Shaping a nanobody against an insect ubiquitin-like domain

The surface this nanobody covers has two parts: a sheet of strands with hydrophobic side chains at its center and lysines around it, and the aromatic end of a C-terminal tail. The target is a ubiquitin-like domain-containing protein from Endopterygota. All structures and changes in binding here come from computation, not measurement.

Target sequence: MIITLKNLQQQTFTIEIDPSKTVKDLKDKIEAQEKYPALHQKLIYAGKILVDDDPLTQYNIDEKKFIVVMVSKPKVAETSTSNTDDAAKERTRYF

Starting nanobody: QVQLQESGGGLVQAGGSLRLTCALSERTFVVIADGWFRQPPGKEREFVASLNQVDDRTHYTDSVKGRFTISRDNAENTLYLQMNSLKTEDTAVYYCAADVLSQDTPGPAPVYWGQGTQVTVSS

Computed backbone of the complex, before any changes:
């Protein structure tokens, strides 16, 4: 099946994968193609966060719709500040 | 059609607590960031709290730190604001807002706003 994904920048890309494969296999293919670290990927479809060990068939993915991929930053680097400067930048960027 | 619906407002005495709820009624959108804003009587709308869905970071305006807690239930697609130790200065119309991605259509979606819920804190 051909899966279409959308990132936070509204950019789209496609992954061809056997639907009997797992969500983890999908994340690994995304990493190989787009260089998003698989461990930091969050995949969202139809109001659900996709779980690594689940087969893709479990989610009834419609090839005409988008799976959203979010890539998080490592938490260790982001938790060190007590200053509100980073918080103010983050708030403005999202609103 | 995306709709945000606030609930949980009302009249409460100072020192009391309220929990605001913001429900997104459409399942074909993914929330990437959301938050709470408030408009006190006769003042401009001001930021209260936000939650980044990518890394779960939260941010609060200084006047509510330690008293308000933002959280989200992704399974119910619902944002919460737990308001403790309420003060008369917290009296305002509270709005939720969401930055989203569409799963049905290409291209960007606008930021969506709720209609607001009144919170009144009496002494």
């Amino acid at each position: 099946m051909i899966i279409t994904l959308k990132n936070l920048q509204q950019q789209t890309f496609t992954i061809e994968i056997d639907p009997s494969k797992t969500v983890k296999d999908l994340k690994d293919k995304i990493e190989a193609q787009e260089k998003y670290p698989a461990l930091h990927q969050k995949l969202i479809y139809a109001g659900k966060i996709l779980v690594d060990d689940d087969p893709l068939t479990q989610y009834n993915i419609d090839e005409k719709k988008f799976i959203v991929v979010m890539v998080s930053k490592p938490k260790v680097a982001e938790t060190s500040t007590s200053n509100t400067d980073d918080a103010a930048k983050e708030r403005t960027r999202y609103f | 059609q995306v709709q945000l619906q606030e609930s949980g407002g009302g009249l409460v005495q100072a020192g009391g607590s309220l929990r605001l709820t913001c429900a997104l009624s459409e399942r074909t959108f993914v929330v990437i960031a959301d938050g709470w804003f408030r408009q006190p009587p006769g003042k401009e709308r001001e930021f209260v709290a936000s939650l980044n869905q990518v890394d779960d970071r939260t941010h609060y305006t200084d006047s509510v730190k330690g008293r308000f807690t933002i959280s989200r239930d992704n399974a119910e697609n619902t944002l919460y604001l737990q308001m403790n130790s309420l003060k008369t200065e917290d009296t305002a119309v509270y709005y939720c807002a969401a930055d989203v991605l569409s799963q049905d259509t290409p291209g960007p979606a606008p930021v969506y706003w709720g209609q607001g819920t009144q919170v009144t804190v009496s002494s």

Residues are numbered sequentially along each chain, not by an antibody scheme. Each step mutates the binder and is compared with the parent sequence, the best design up to that point.

Step 1. Q: The binder's Asp34 in CDR1 grazes target Phe95. In CDR2, Asp55 has no steady partner and Arg57 grazes target Glu90. Say we engineer in D34G/D55L/R57Y: is the prediction a gain, a loss, or no real change in binding? A: A large predicted gain, and this becomes the parent sequence. Tyr57 hydrogen-bonds to the backbone of target Phe95, Leu55 brushes target Ala88, and Gly34 stays near Phe95. The pose shifts, and binder Ala33 leaves target Tyr94. Binder Arg27 gains a backbone hydrogen bond with target Gly47, while framework Asn74 and Glu76 engage target Lys42 through a backbone hydrogen bond and a salt bridge. Uncharged residues may suit the tail better, but the mutations share the credit.

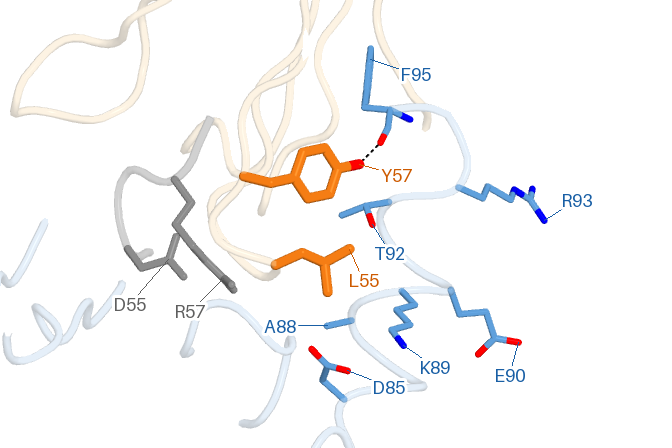
R57Y and D55L near target Ala88, Glu90 and Phe95, with old side chains gray, new ones orange and target residues blue. The close-ups each come from a single predicted structure, whose polar contacts are dashed; the discussion ignores those that don't recur across predictions.

Step 2. Q: In CDR3, Gln103 hydrogen-bonds to the backbone of target Ile44, Ala46 and Phe66 and rests on Val68. Is predicted binding worse or better with Q103L? A: Much worse, with no reliable pose. Leucine has no amide, so it probably leaves those target backbone groups without a partner.

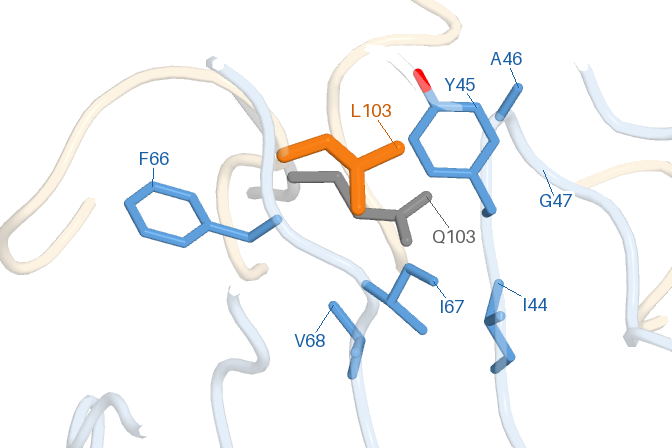
Q103L beside target Ile44, Ala46, Phe66 and Val68.

Step 3. Q: Ala33 in CDR1 and Asp99 and Val111 in CDR3 all lie against target Phe95, and Asp99 forms a salt bridge with target Arg91. With A33I/D99E/V111Y, is modelled binding tightened or loosened? A: Greatly loosened, by the look of it, and the binder cannot be placed with confidence. Each replacement is larger, so together they may crowd out Phe95.

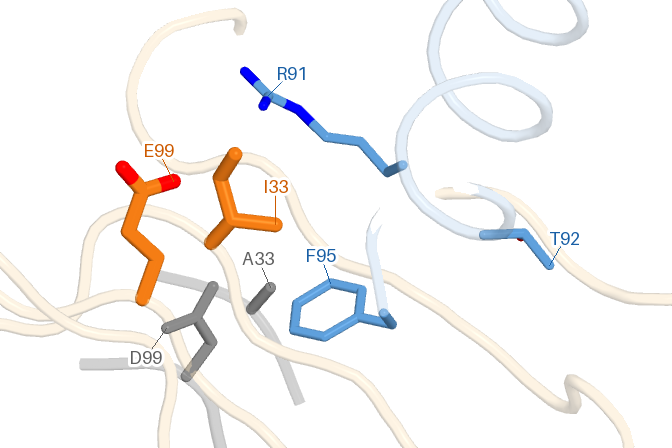
D99E and A33I near target Arg91 and Phe95.

Step 4. Q: Ile32 in CDR1 contacts target Leu8, Asp56 in CDR2 skims target Lys73, and Gln103 bonds to the target backbone. Is I32V/D56Q/Q103F expected to weaken the interaction? A: Yes, severely, and no dependable pose emerges. Losing the Gln103 amide could be enough, as step 2 suggests, so the other mutations cannot be judged.

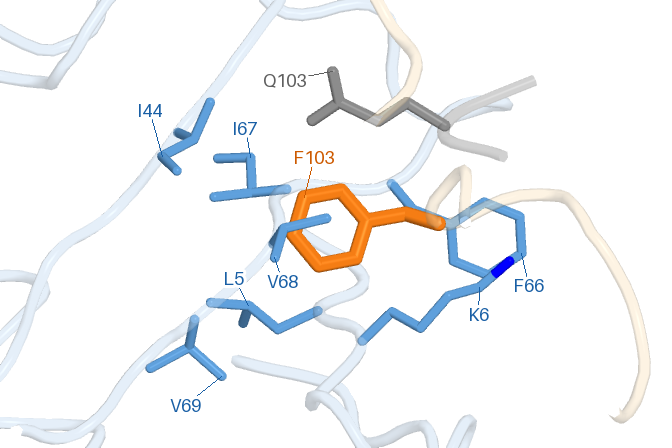
Q103F laid onto the parent's pose, near target Ile44, Phe66 and Val68.

Step 5. Q: Gly107 in CDR3 lightly touches target Lys6 and Gln10. Is the G107Y variant a predicted improvement over the parent sequence? A: Yes, a predicted improvement, and it is carried forward. Tyr107 has no steady target contact, though binder Tyr57 now leans on target Arg91. The contacts do not really explain the gain; replacing a flexible glycine may steady the loop.

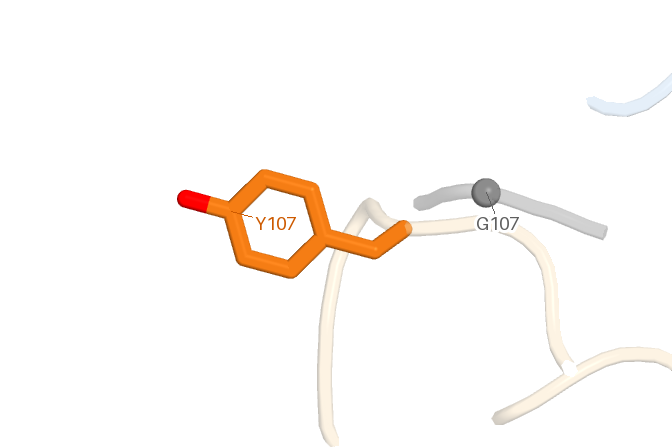
G107Y, with no target residue close enough to draw.

Step 6. Q: Gly35 in CDR1 grazes target Phe95, Gln103 holds the target backbone, and its neighbor Asp104 forms a salt bridge with target Lys65. What is your verdict on G35A/Q103N/D104N: a help, a hindrance, or neither? A: A major hindrance to predicted binding, with no trustworthy pose. Asn103 keeps an amide but may fall short of its partners, Asn104 lacks the charge, and Ala35 adds bulk. Any of these could be responsible.

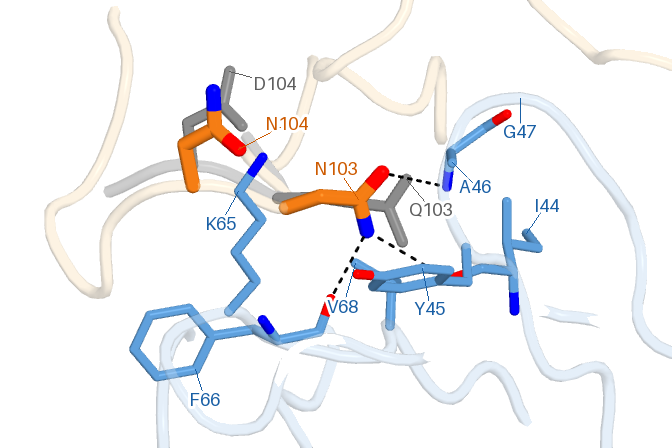
Q103N and D104N near target Ile44, Ala46, Lys65 and Phe66.

Step 7. Q: Binder Tyr57 lies against target Arg91 and Phe95 and bonds to the latter's backbone. In CDR3, Thr105 makes a backbone hydrogen bond to target Lys6, and Pro108 skims target Gln10. Suppose we introduce Y57I/T105W/P108T: gain, loss, or no real change? A: A large predicted loss, leaving the pose uncertain. Isoleucine has no hydroxyl to offer the tail, and the other mutations may reshape CDR3, but their effects cannot be separated.

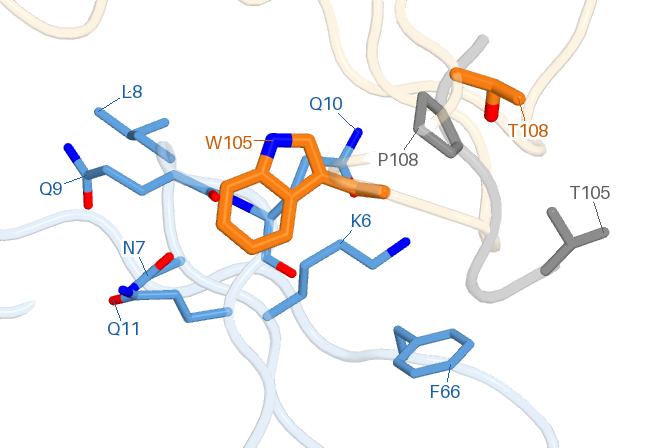
T105W and P108T laid onto the parent's pose, near target Lys6, Gln10 and Phe66.

Step 8. Q: Binder Gly35 makes only glancing contact with target Phe95. Is computed binding worse or better with G35D alone? A: Far worse, and no convincing pose is found. The aspartate probably forces bulk and charge into a tight space beside the aromatic ring.

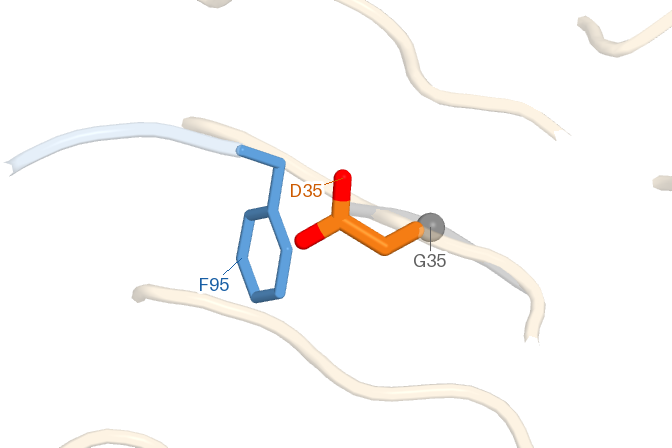
G35D laid onto the parent's pose, beside target Phe95.

Step 9. Q: Binder Leu55 now rests against target Arg91. With L55D, which restores the starting residue, is predicted binding tightened or loosened? A: Much loosened, it seems. Asp55 finds no steady partner, despite the arginine's opposite charge. Binder Ile32 and Pro108 gain contact with target Met70 and Gln10, but binder Arg27 and Asn74 lose their bonds to target Gly47 and Lys42. Leucine lying along the arginine's hydrocarbon stem may help hold the whole pose, which suggests it contributed in step 1.

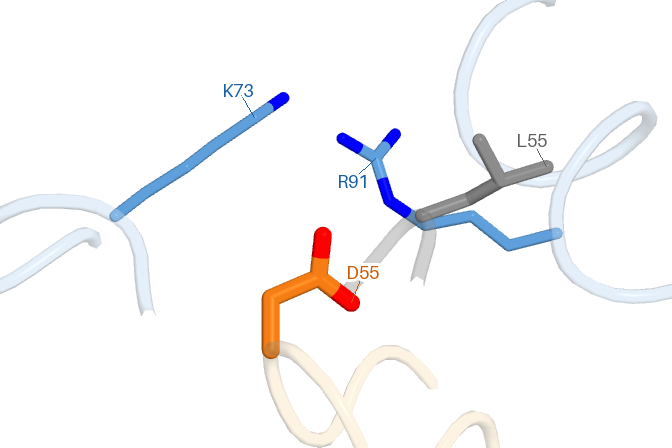
L55D near target Lys73 and Arg91, with the parent binder laid onto the new pose.

Step 10. Q: Ala98 in CDR3 just reaches target Phe95. Does A98Y weaken the modelled interaction? A: Yes, the prediction is far weaker, and no pose is well supported. Pairing aromatic rings can be favorable, but there is probably no room for a tyrosine here.

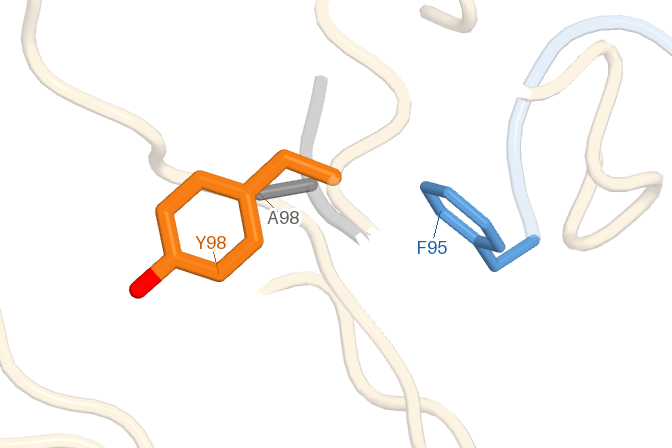
A98Y laid onto the parent's pose, near target Phe95.

Step 11. Q: Binder Gln103 bonds to the backbone of target Ile44, Ala46 and Phe66. Is Q103M, similar in length, an improvement over the parent sequence? A: No, it is a big move backward in predicted binding. Met103 fits against target Ile44, Tyr45 and Val68 and keeps the backbone-to-backbone bond with Phe66, but the side-chain hydrogen bonds vanish. Filling the space apparently cannot replace the amide.

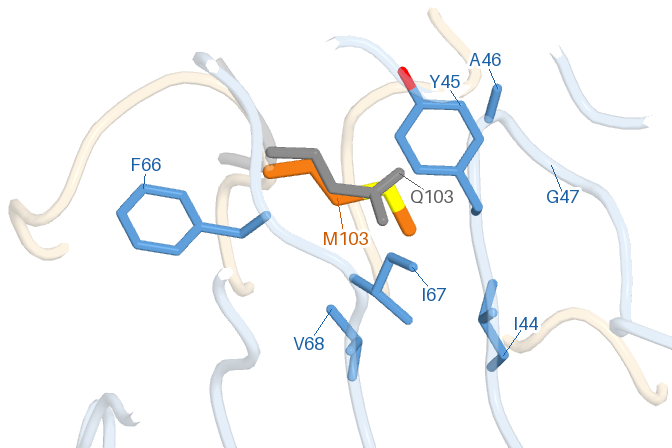
Q103M among target Ile44, Tyr45, Phe66 and Val68.

Step 12. Q: Val31 in CDR1 has no steady contact with the target. Would you call V31R a help, a hindrance, or neither? A: A serious hindrance, the prediction says, with no settled pose. Target contacts do not explain this; the valine may support the shape of its loop.

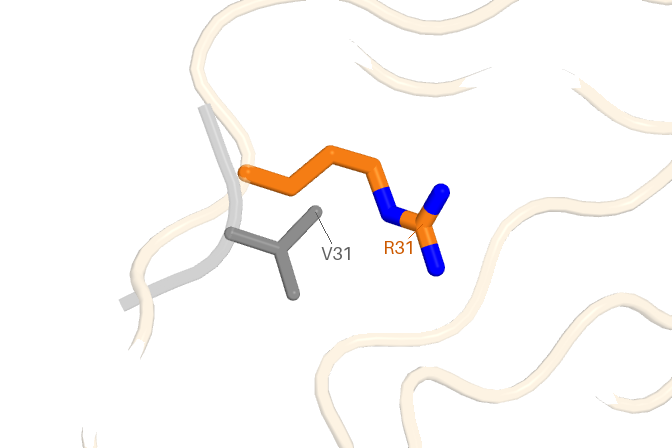
V31R, with no target residue near enough to draw.

Step 13. Q: Binder Ala33 rests on target Phe95, Gly34 grazes it, and Thr105 makes a backbone bond to target Lys6. Say we build A33E/G34E/T105D: gain, loss, or no real change? A: A large predicted loss, although all those contacts survive. Binder Val54 and Pro108 gain contact with target Met70 and Gln10, while binder Arg27 leaves target Gly47 and binder Ser50 leaves Phe95. Acidic groups around the ring may unsettle the pose, though no mutation is isolated.

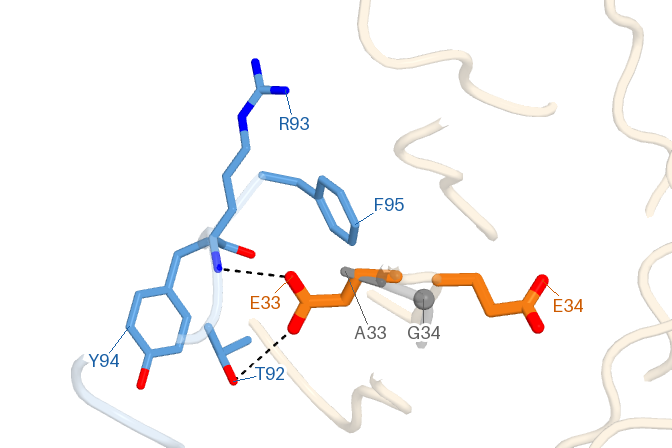
A33E and G34E near target Arg93, Tyr94 and Phe95.

Step 14. Q: Binder Gly34 skims target Phe95. In CDR3, Val100 skims target Gln10 and Pro106 sits against target Phe66. Is predicted binding worse or better with G34K/V100T/P106L? A: Much worse, and the binder's placement is unclear. Lysine may crowd the tail, or losing proline may relax CDR3; this step cannot tell which.

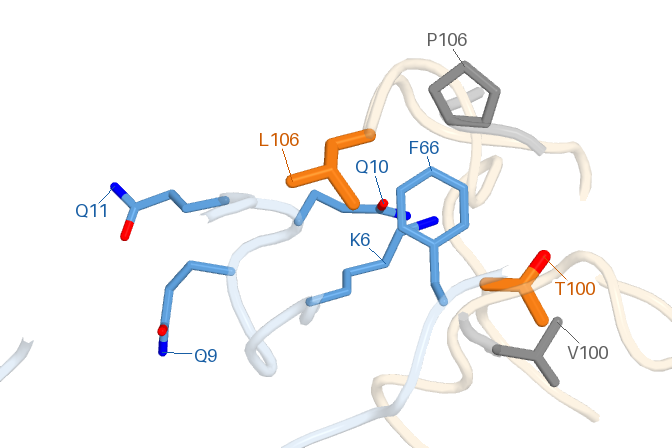
P106L and V100T laid onto the parent's pose, near target Gln10 and Phe66.

Step 15. Q: Binder Ala33 sets its methyl group against target Phe95. With A33H, is computed binding tightened or loosened? A: Considerably loosened, by the look of it. His33 touches both Tyr94 and Phe95 on the target, but binder Arg27, Ser50 and Asn74 lose contacts with target Gly47, Phe95 and Lys42, respectively. A larger residue seems to disturb the wider fit, consistent with steps 3 and 13.

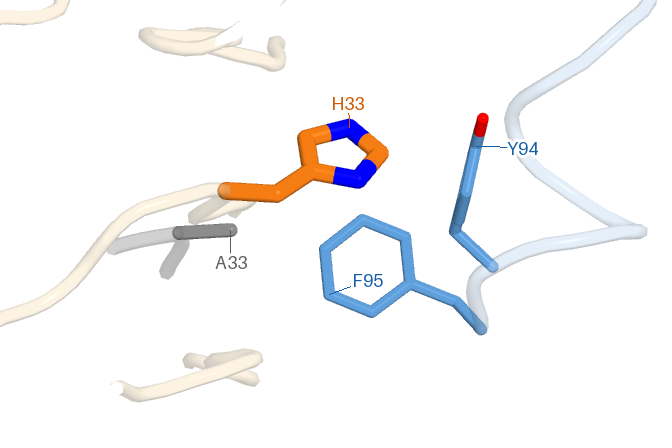
A33H beside target Tyr94 and Phe95.

Step 16. Q: Val30 in CDR1 covers target Ile44 and Val68. Is V30M predicted to weaken the interaction? A: Yes, greatly. Met30 touches the same residues, but binder Arg27 no longer nestles against target Gly47, nor binder Glu76 against Ile44. The longer chain may nudge its neighbors off the sheet.

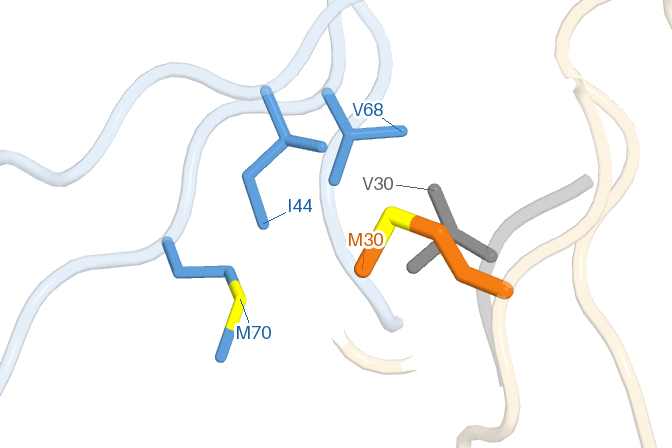
V30M over target Ile44, Val68 and Met70.

Step 17. Q: Binder Arg27 shares a backbone bond with target Gly47, Gly34 grazes target Phe95, and Leu101 in CDR3 sits among target Lys6, Leu8, Gln10 and Val68. Does R27M/G34E/L101N improve on the parent sequence? A: No, predicted binding falls sharply, with no credible pose. Polar asparagine is a likely misfit for the leucine's greasy site, but the other mutations may contribute.

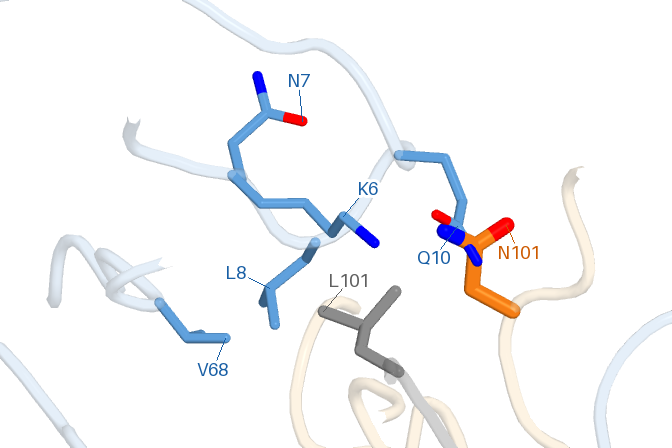
L101N laid onto the parent's pose, among target Lys6, Leu8, Gln10 and Val68.

Step 18. Q: Binder Gly35 brushes target Phe95, Ser102 in CDR3 makes a backbone bond to target Lys6, and Gln103 grips the target backbone. Your verdict on G35A/S102D/Q103G: help, hindrance, or neither? A: A strong hindrance to predicted binding, and the pose is unresolved. Removing the Gln103 side chain could suffice, leaving the effects of Ala35 and Asp102 unknown.

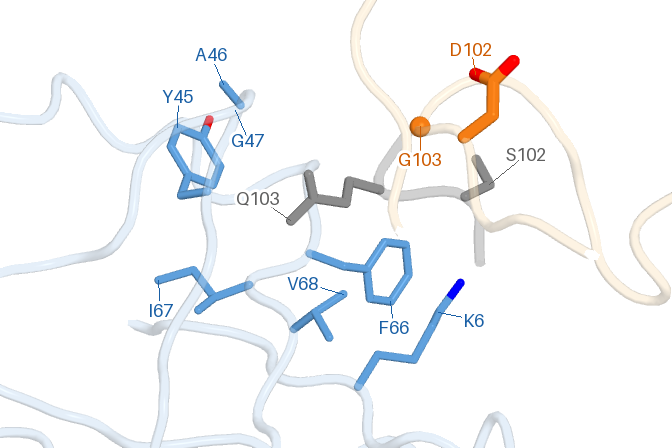
Q103G and S102D laid onto the parent's pose, near target Lys6, Ala46 and Phe66.

The best design comes from step 5 and carries D34G/D55L/R57Y/G107Y. It is predicted to bind far better than the start, with moderate confidence in the modelled interface.

Final nanobody: QVQLQESGGGLVQAGGSLRLTCALSERTFVVIAGGWFRQPPGKEREFVASLNQVLDYTHYTDSVKGRFTISRDNAENTLYLQMNSLKTEDTAVYYCAADVLSQDTPYPAPVYWGQGTQVTVSS

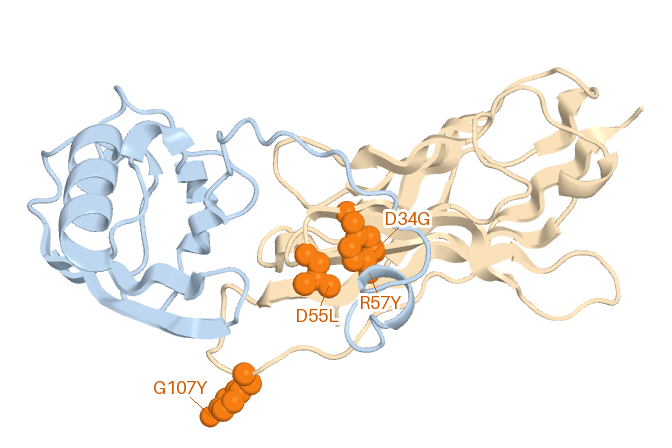
The final complex, with the target pale blue, the binder pale orange and side chains that differ from the start as orange spheres.

On the target's sheet, the predictions favor glutamine at binder position 103, where its amide can reach the backbone of target Ile44, Ala46 and Phe66. They favor compact valine at binder position 30, over target Ile44 and Val68. Binder Ile32, Val54 and Leu101 cover target Leu8, while Glu76 and Asp104 pair with target Lys42 and Lys65, though none of these was tested alone.

At the tail, the predictions favor small residues at binder positions 33, 35 and 98 around target Phe95, and hydrophobic Leu55 against target Arg91. Binder Gly34 and the hydrogen-bonding Tyr57 accompany them without individual proof. Away from direct contact, binder Val31 and Tyr107 are preferred. The predictions argue against bulk or charge close to Phe95, trading the Gln103 amide for a hydrophobic group, and enlarging side chains that already fit.